User: The target is an anti-sigma factor antagonist from Eubacteriales.

Target sequence: MLELQTIVKGTDRMIELIGELDIATVDKFKTSVEEARQGATALILNMEKLSFVDSTGVGGLLNVIKSLKNDNIDVKIRNLSAEVYEVFDLLGLPMLLGREVFEQRE

Starting nanobody, numbered sequentially: EVQLVESGGGLVQPGGSLRLSCTASGMISDINVMGWYRQAPGNQRELAATITVFGVTNYADSVKGRFTISRDKNTVYLQMNSLKPEDTAVYYCHLVALVRRLSLADYWGQGTQVTVSS

Co-folded model of the target and the binder:
Amino acid sequence: MLELQTIVKGTDRMIELIGELDIATVDKFKTSVEEARQGATALILNMEKLSFVDSTGVGGLLNVIKSLKNDNIDVKIRNLSAEVYEVFDLLGLPMLLGREVFEQRE
Amino acid sequence: EVQLVESGGGLVQPGGSLRLSCTASGMISDINVMGWYRQAPGNQRELAATITVFGVTNYADSVKGRFTISRDKNTVYLQMNSLKPEDTAVYYCHLVALVRRLSLADYWGQGTQVTVSS
Repeated sequence: MLELQTIVKGTDRMIELIGELDIATVDKFKTSVEEARQGATALILNMEKLSFVDSTGVGGLLNVIKSLKNDNIDVKIRNLSAEVYEVFDLLGLPMLLGREVFEQRE
Repeated sequence: EVQLVESGGGLVQPGGSLRLSCTASGMISDINVMGWYRQAPGNQRELAATITVFGVTNYADSVKGRFTISRDKNTVYLQMNSLKPEDTAVYYCHLVALVRRLSLADYWGQGTQVTVSS
């Protein structure tokens, strides 16, 4: 299950991801990003409450971020848990997307 | 249970080539990284190369330009060209995979000997 909440502030967007990003939820995520990106110059994916990912979910995330960057929308991922970040790092996402996309955690 | 079966080691002259393969069997998450580590006698096991399911590769400086890692699903290959005596080692297949929610586990093969000697 994935819940998505979008906050609009001028041309900035923040999408809060709550739950799991996987094969069952990735289409819901893609749809929410497509809606939120309209008129946006910056988009933040807040992953504080993201609790699980699978390879299909990560693949969808990669595609979405690459699409946003191709349209010159500044994209950031914030508040990744250490556990989710470890999975992203294992898979090489910072290298694929650019380290500037990720907020570092201690 | 997850098992890693390596093949392709052997004896080769300096400048020669070998191709290692490793197949991972069992129930393996799509979230994984496969690769090769090597250990020469008296040394610590060291990374040679890794590859993620998204094709992101990482190589030790000592093998860059000579070794190429590739994968097809749960089989990983290491093409080793321009081999040198210092490449002599036991090469171990390595898998890091998601085993529960966000828990990772390591798996190791039994190793295959590569010997580069005149």

Model: Every structure and binding change here is a computational prediction, not an observation.

User: What do binder substitutions Thr52 to Ser and Phe54 to Trp do? In CDR2, Thr52 hydrogen-bonds to the target's Leu91 backbone, and Phe54 sits against target Val58, Gly59, Leu62, Leu91 and Leu93.

Model: They are predicted to diminish binding. The pose shifts, Ser52 lacks the hydrogen bond, and Trp54 leaves target Gly59 and Leu62. The larger ring may fit poorly, though either substitution could be responsible.

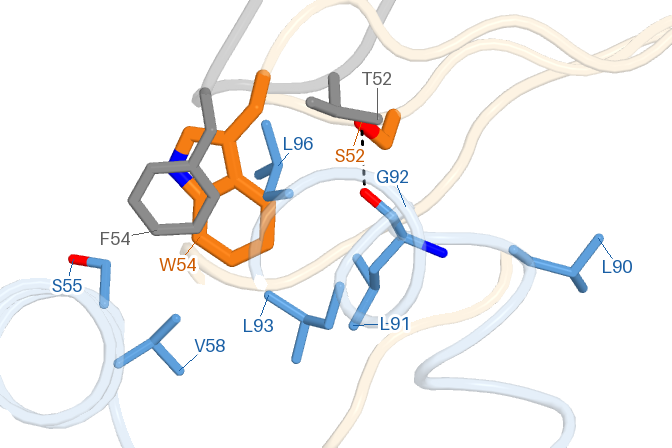
Thr52 to Ser and Phe54 to Trp near Val58 and Leu91, with old side chains gray, new ones orange and target residues blue. Only one of the repeated predictions is pictured each time, with dashes for its possible hydrogen bonds; only those that persist from model to model count as bonds in the text.

User: And Arg101 to Phe, in the binder's CDR3? The arginine forms a salt bridge with target Glu20 and touches target Phe52.

Model: This variant is predicted to diminish binding. Phe101 finds no stable contact, suggesting that the position needs arginine's charge and reach.

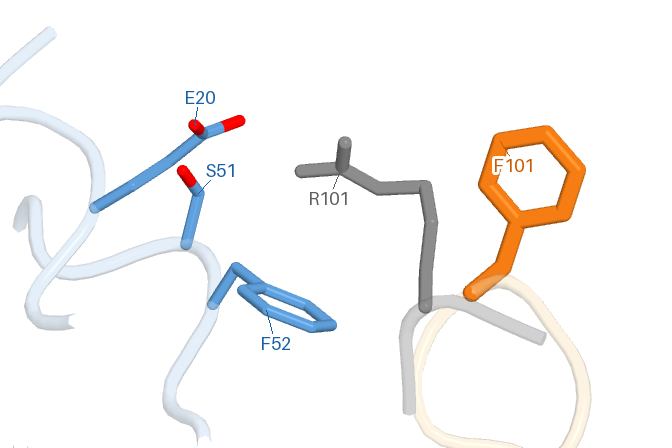
Arg101 to Phe near target Glu20 and Phe52.

User: What about binder Ile31 to Val, Thr52 to Asn and Val96 to Arg? Ile31, in CDR1, touches target Asp54, Ser55, Val87 and Leu91; Thr52 bonds to target Leu91; Val96, in CDR3, meets target Leu90.

Model: Together they are predicted to boost binding, and this becomes the template. Val31 gives up target Val87, Asn52 bonds to the target's Leu90 and Leu91 backbones, and Arg96 adds a salt bridge with target Glu86. The new polar contacts may help, but none is tested alone.

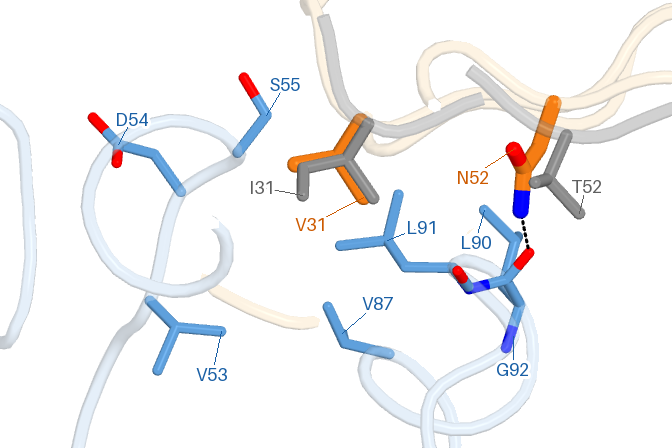
Ile31 to Val and Thr52 to Asn near target Ser55, Leu90 and Leu91.

User: How do binder Arg101 to Leu and Leu102 to Ile fare? Arg101 pairs with target Glu20, while Leu102 rests on target Phe52, Glu83 and Val84.

Model: The prediction is sharply diminished binding, with no reliable pose to inspect. Leucine cannot form the salt bridge, which may contribute.

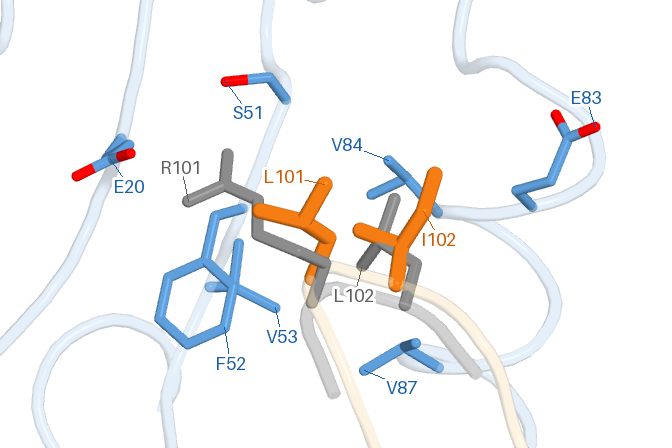
Arg101 to Leu and Leu102 to Ile near target Glu20, Phe52 and Val84.

User: And binder Asp30 to Ser with Phe54 to His? Asp30 hydrogen-bonds to target Ser55, and Phe54 touches target Ser55, Val58, Leu62 and Leu91.

Model: These are predicted to diminish binding greatly, and the binder cannot be placed with confidence. Histidine may be too polar for this greasy patch, but the two effects cannot be separated.

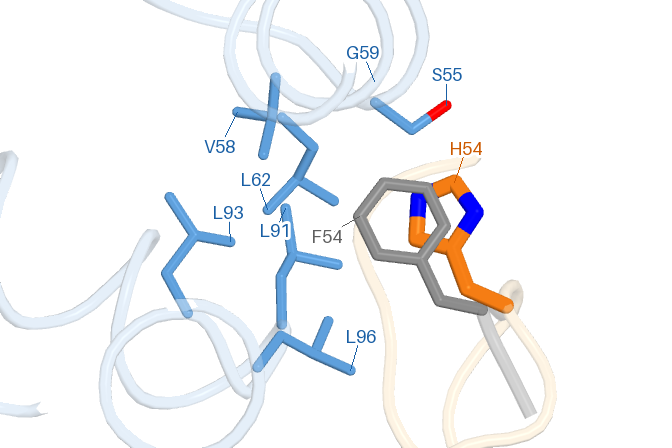
Phe54 to His, overlaid on the earlier pose, near target Val58, Leu62 and Leu91.

User: What about Leu98 to Gln in the binder's CDR3? The leucine lies against target Phe52.

Model: A boost in binding is predicted, making this the template. Gln98 keeps that contact and hydrogen-bonds to the target's Val53 backbone. Its amide probably satisfies a polar group that leucine cannot.

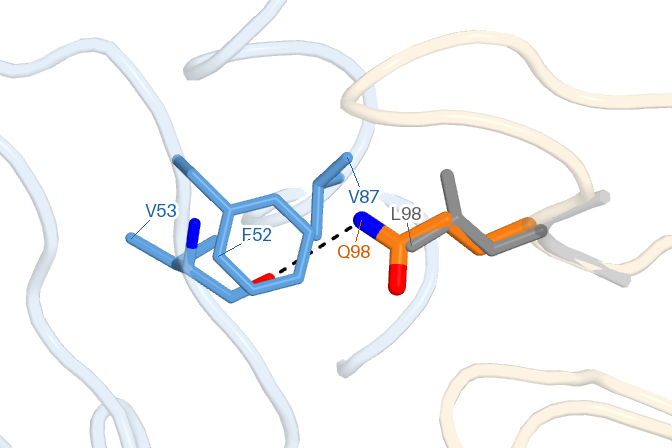
Leu98 to Gln near target Phe52 and Val53.

User: And binder Asn52 to Thr with Val53 to Ile? Asn52 bonds to the target's Leu90 and Leu91 backbones, and Val53 only grazes that Leu91.

Model: The pair is predicted to boost binding and is carried into the template. Thr52 keeps only the bond to target Leu91, but Ile53 now settles against that leucine, and binder Phe54 regains target Leu93. Closer hydrophobic packing may outweigh the lost bond.

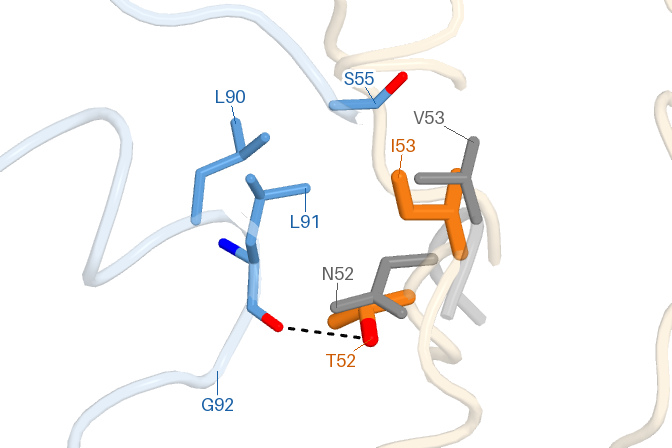
Asn52 to Thr and Val53 to Ile near target Leu90 and Leu91.

User: What of binder Val33 to Ala, Val56 to Ile and Leu102 to Asp? Val33 touches target Leu90; Val56, target Gly92, Met95 and Leu96; Leu102, target Phe52, Glu83 and Val84.

Model: They are predicted to diminish binding severely, and no trustworthy pose emerges. Aspartate beside target Glu83 could be repelled, though the other substitutions may also matter.

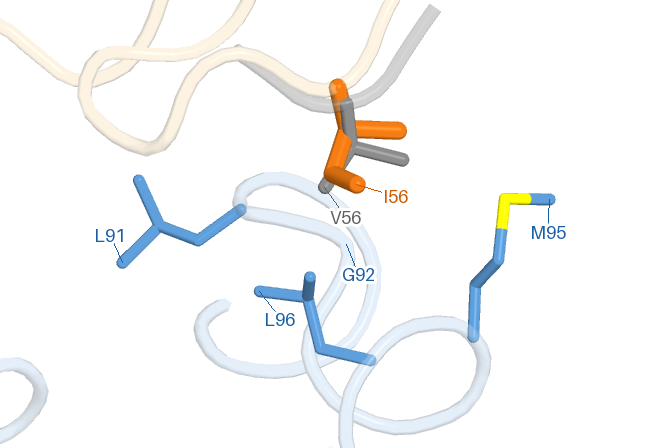
Val56 to Ile near target Gly92, Met95 and Leu96.

User: And binder Arg101 to Pro with Leu102 to Ile? Both original residues touch target Phe52; Arg101 also holds target Glu20, and Leu102 target Glu83 and Val84.

Model: This variant is predicted to diminish binding greatly. The salt bridge disappears, Ile102 leaves target Phe52, and binder Gln98 loses its hydrogen bond. Proline may also distort the loop.

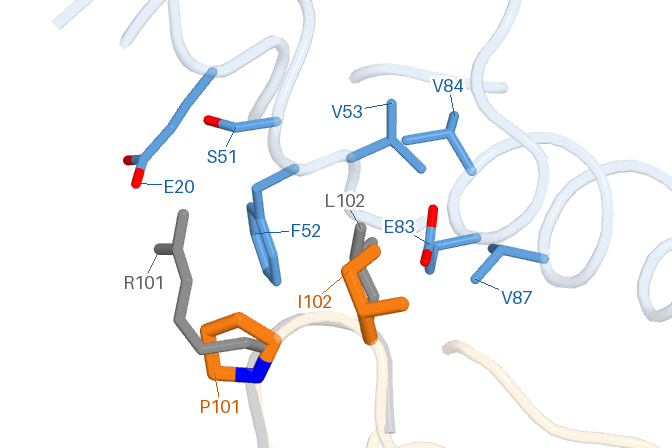
Arg101 to Pro and Leu102 to Ile near target Glu20, Phe52 and Val84.

User: What about Asp30 to Tyr in the binder's CDR1? The aspartate now just brushes target Ser55.

Model: Sharply diminished binding is predicted. Tyr30 brushes the same serine, so the contacts do not explain the drop.

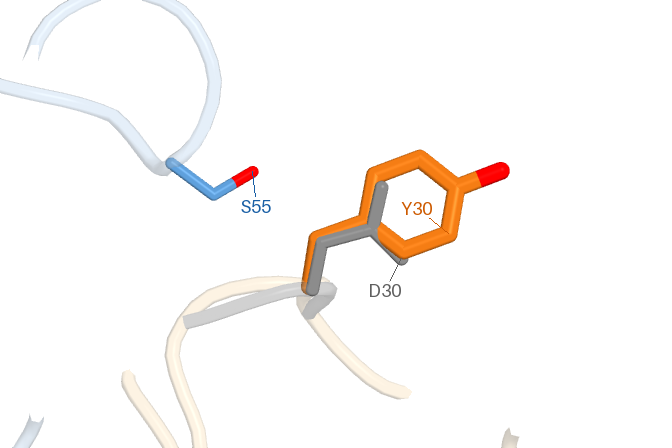
Asp30 to Tyr near target Ser55.

User: And binder Ile53 to Leu, Arg101 to Leu and Leu102 to Gly? On the target, Ile53 meets Leu91, Arg101 meets Glu20 and Phe52, and Leu102 meets Phe52, Glu83 and Val84.

Model: The combination is predicted to diminish binding greatly. Leu53 and Gly102 hardly reach the target, and Leu101 moves to target Glu83. Binder Arg96 and Gln98 lose their polar contacts too, suggesting that CDR3 loosens broadly.

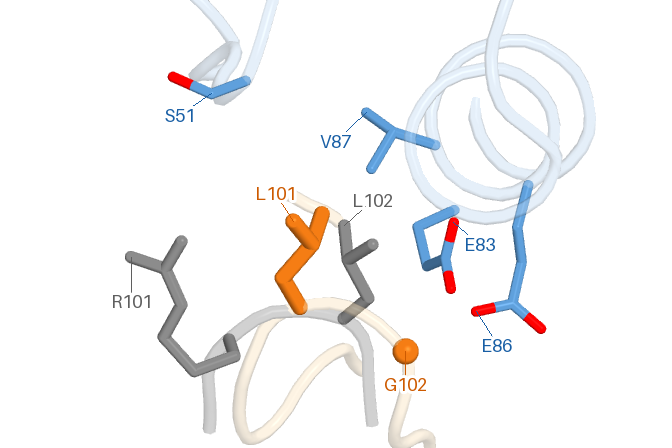
Arg101 to Leu and Leu102 to Gly near target Glu83 and Glu86, with the old binder overlaid on the new pose.

User: What does binder Leu102 to His do alone? The leucine spans target Phe52, Glu83 and Val84.

Model: It is predicted to diminish binding. His102 keeps only target Glu83, and binder Gln98 loses its hydrogen bond. Leucine's shape and nonpolar surface probably suit this spot better.

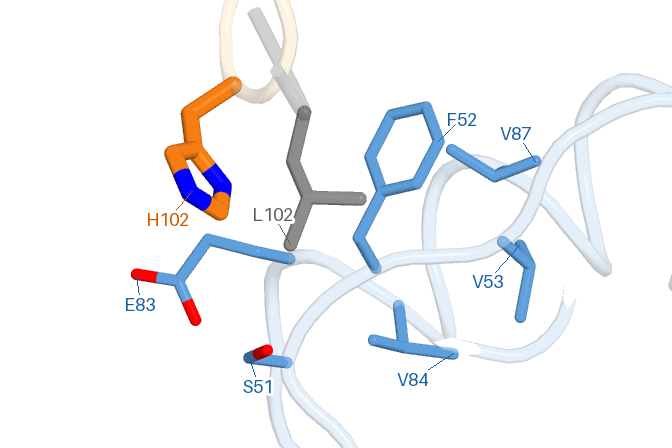
Leu102 to His near target Phe52, Glu83 and Val84.

User: And Val56 to Thr in the binder's CDR2? The valine contacts target Gly92, Met95 and Leu96.

Model: Diminished binding is the prediction. Thr56 retains only target Met95, and binder Phe54 loses target Leu93. Threonine is about valine's size, so its hydroxyl is the likely mismatch in these nonpolar surroundings.

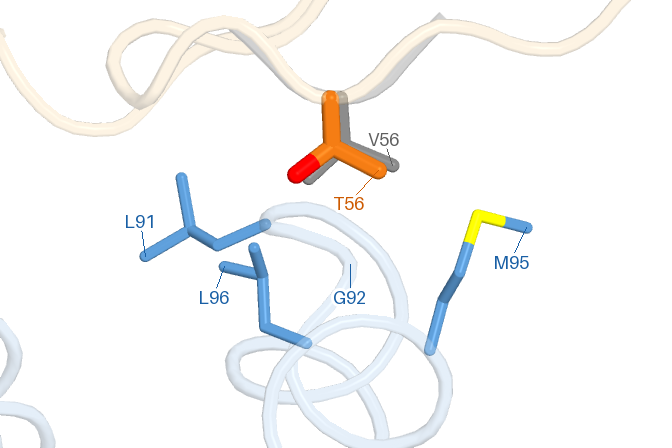
Val56 to Thr near target Gly92, Met95 and Leu96.

User: How about binder Val33 to Tyr, Phe54 to Tyr and Gln98 to Met? Val33 touches target Leu90, Phe54 nestles among target Val58, Gly59 and several leucines, and Gln98 bonds to target Val53.

Model: These are predicted to diminish binding. Tyr33 keeps target Leu90, and Tyr54 bonds to the target's Ser55 and Gly59 backbones but leaves its Leu93. Met98 trades the hydrogen bond for contact with target Phe52 and Val87. The gains apparently fail to cover the losses.

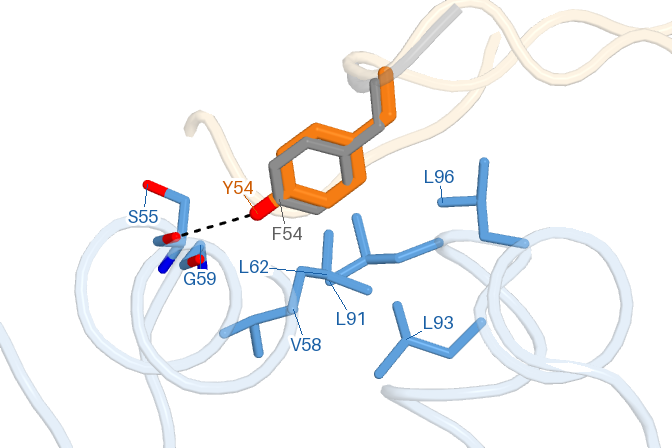
Phe54 to Tyr near target Ser55, Gly59 and Leu93.

User: And binder Val31 to Thr, Phe54 to Ser and Arg101 to Gln? Val31 touches target Asp54, Ser55 and Leu91, Phe54 fills the leucine-rich patch, and Arg101 pairs with target Glu20.

Model: The variant is predicted to diminish binding severely. Thr31 bonds to the target's Ser55 backbone, but Ser54 and Gln101 make only glancing contact, and binder Thr52 loses its bond. Losing both the aromatic ring and the salt bridge probably dominates.

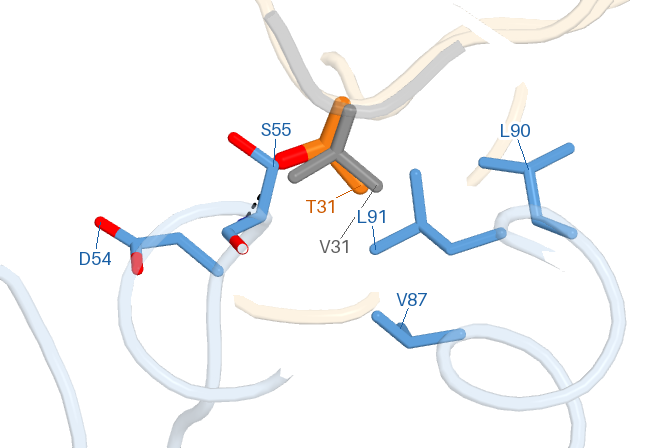
Val31 to Thr near target Asp54, Ser55 and Leu91.

User: What about Leu104 to Arg in the binder's CDR3? The leucine lies on target Glu86 and Leu90.

Model: It is predicted to diminish binding greatly. Arg104 gains a salt bridge and a backbone hydrogen bond with target Glu86, yet binder Val31 leaves target Asp54 and Ser55, and binder Phe54 leaves target Leu93. The local gain may pull the rest out of position.

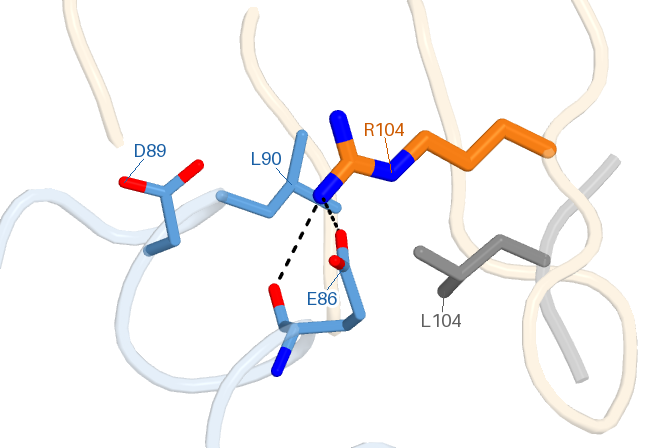
Leu104 to Arg near target Glu86 and Leu90.

User: And returning binder Val31 to Ile? The valine touches target Asp54, Ser55 and Leu91.

Model: That is predicted to diminish binding. Ile31 adds target Val87, but binder Gln98 loses its hydrogen bond, so the extra bulk may interfere with CDR3's placement.

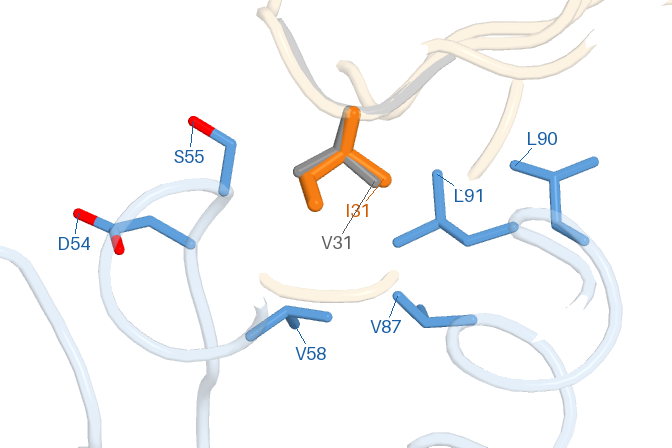
Val31 to Ile near target Ser55, Val87 and Leu91.

User: What about binder Arg96 to Asn, Arg101 to Thr and Leu104 to Tyr? The arginines pair with target Glu86 and Glu20 respectively, and Leu104 touches target Glu86 and Leu90.

Model: Greatly diminished binding is predicted. Tyr104 keeps the leucine's partners, but both salt bridges vanish, along with binder Gln98's hydrogen bond. Losing the charge pairs is a plausible cause.

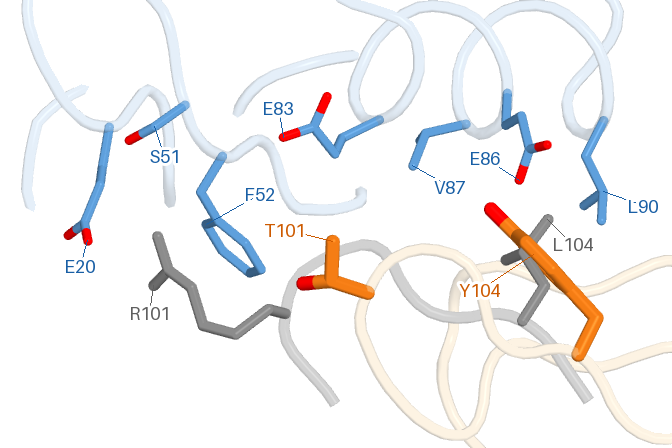
Arg101 to Thr and Leu104 to Tyr near target Glu20, Glu86 and Leu90.

User: Which design is best overall?

Model: The template carrying Ile31 to Val, Val53 to Ile, Val96 to Arg and Leu98 to Gln, with Thr52 restored. It has a confidently modelled interface and is predicted to boost binding greatly over the start.

Its sequence: EVQLVESGGGLVQPGGSLRLSCTASGMISDVNVMGWYRQAPGNQRELAATITIFGVTNYADSVKGRFTISRDKNTVYLQMNSLKPEDTAVYYCHLRAQVRRLSLADYWGQGTQVTVSS

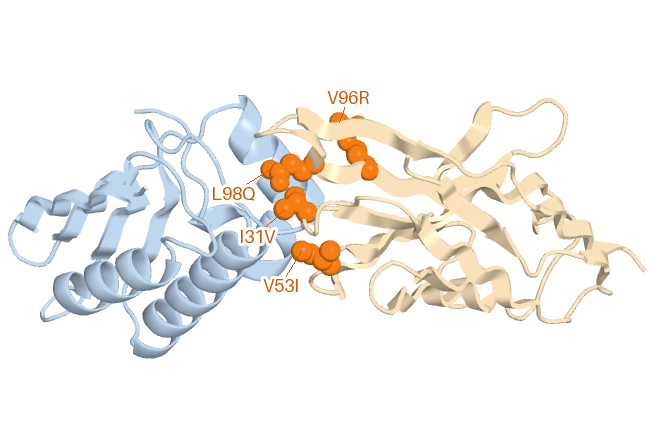
The final complex, with the target pale blue, the binder pale orange and side chains that differ from the start as orange spheres.

User: What does this target want from a binder?

Model: The predictions favor nonpolar side chains on its leucine-rich helical surface. Binder Phe54 sits among target Val58, Leu62, Leu91, Leu93 and Leu96, flanked by binder Ile53 and Val56, while binder Thr52 bonds to the target's Leu91 backbone. Binder Val31 is preferred over isoleucine, and binder Val33 and Leu104 cover target Leu90.

In CDR3 they favor specific polar partners: binder Arg101 for target Glu20, binder Arg96 for target Glu86, and binder Gln98 for the target's Val53 backbone, alongside nonpolar Leu102 against target Phe52 and Val84.

They disfavor replacing binder Arg101 or Phe54, although the latter only changes alongside other substitutions. They also argue against polar residues at binder positions 56 and 102, tyrosine at 30 and arginine at 104, where a new salt bridge comes with lost contacts elsewhere.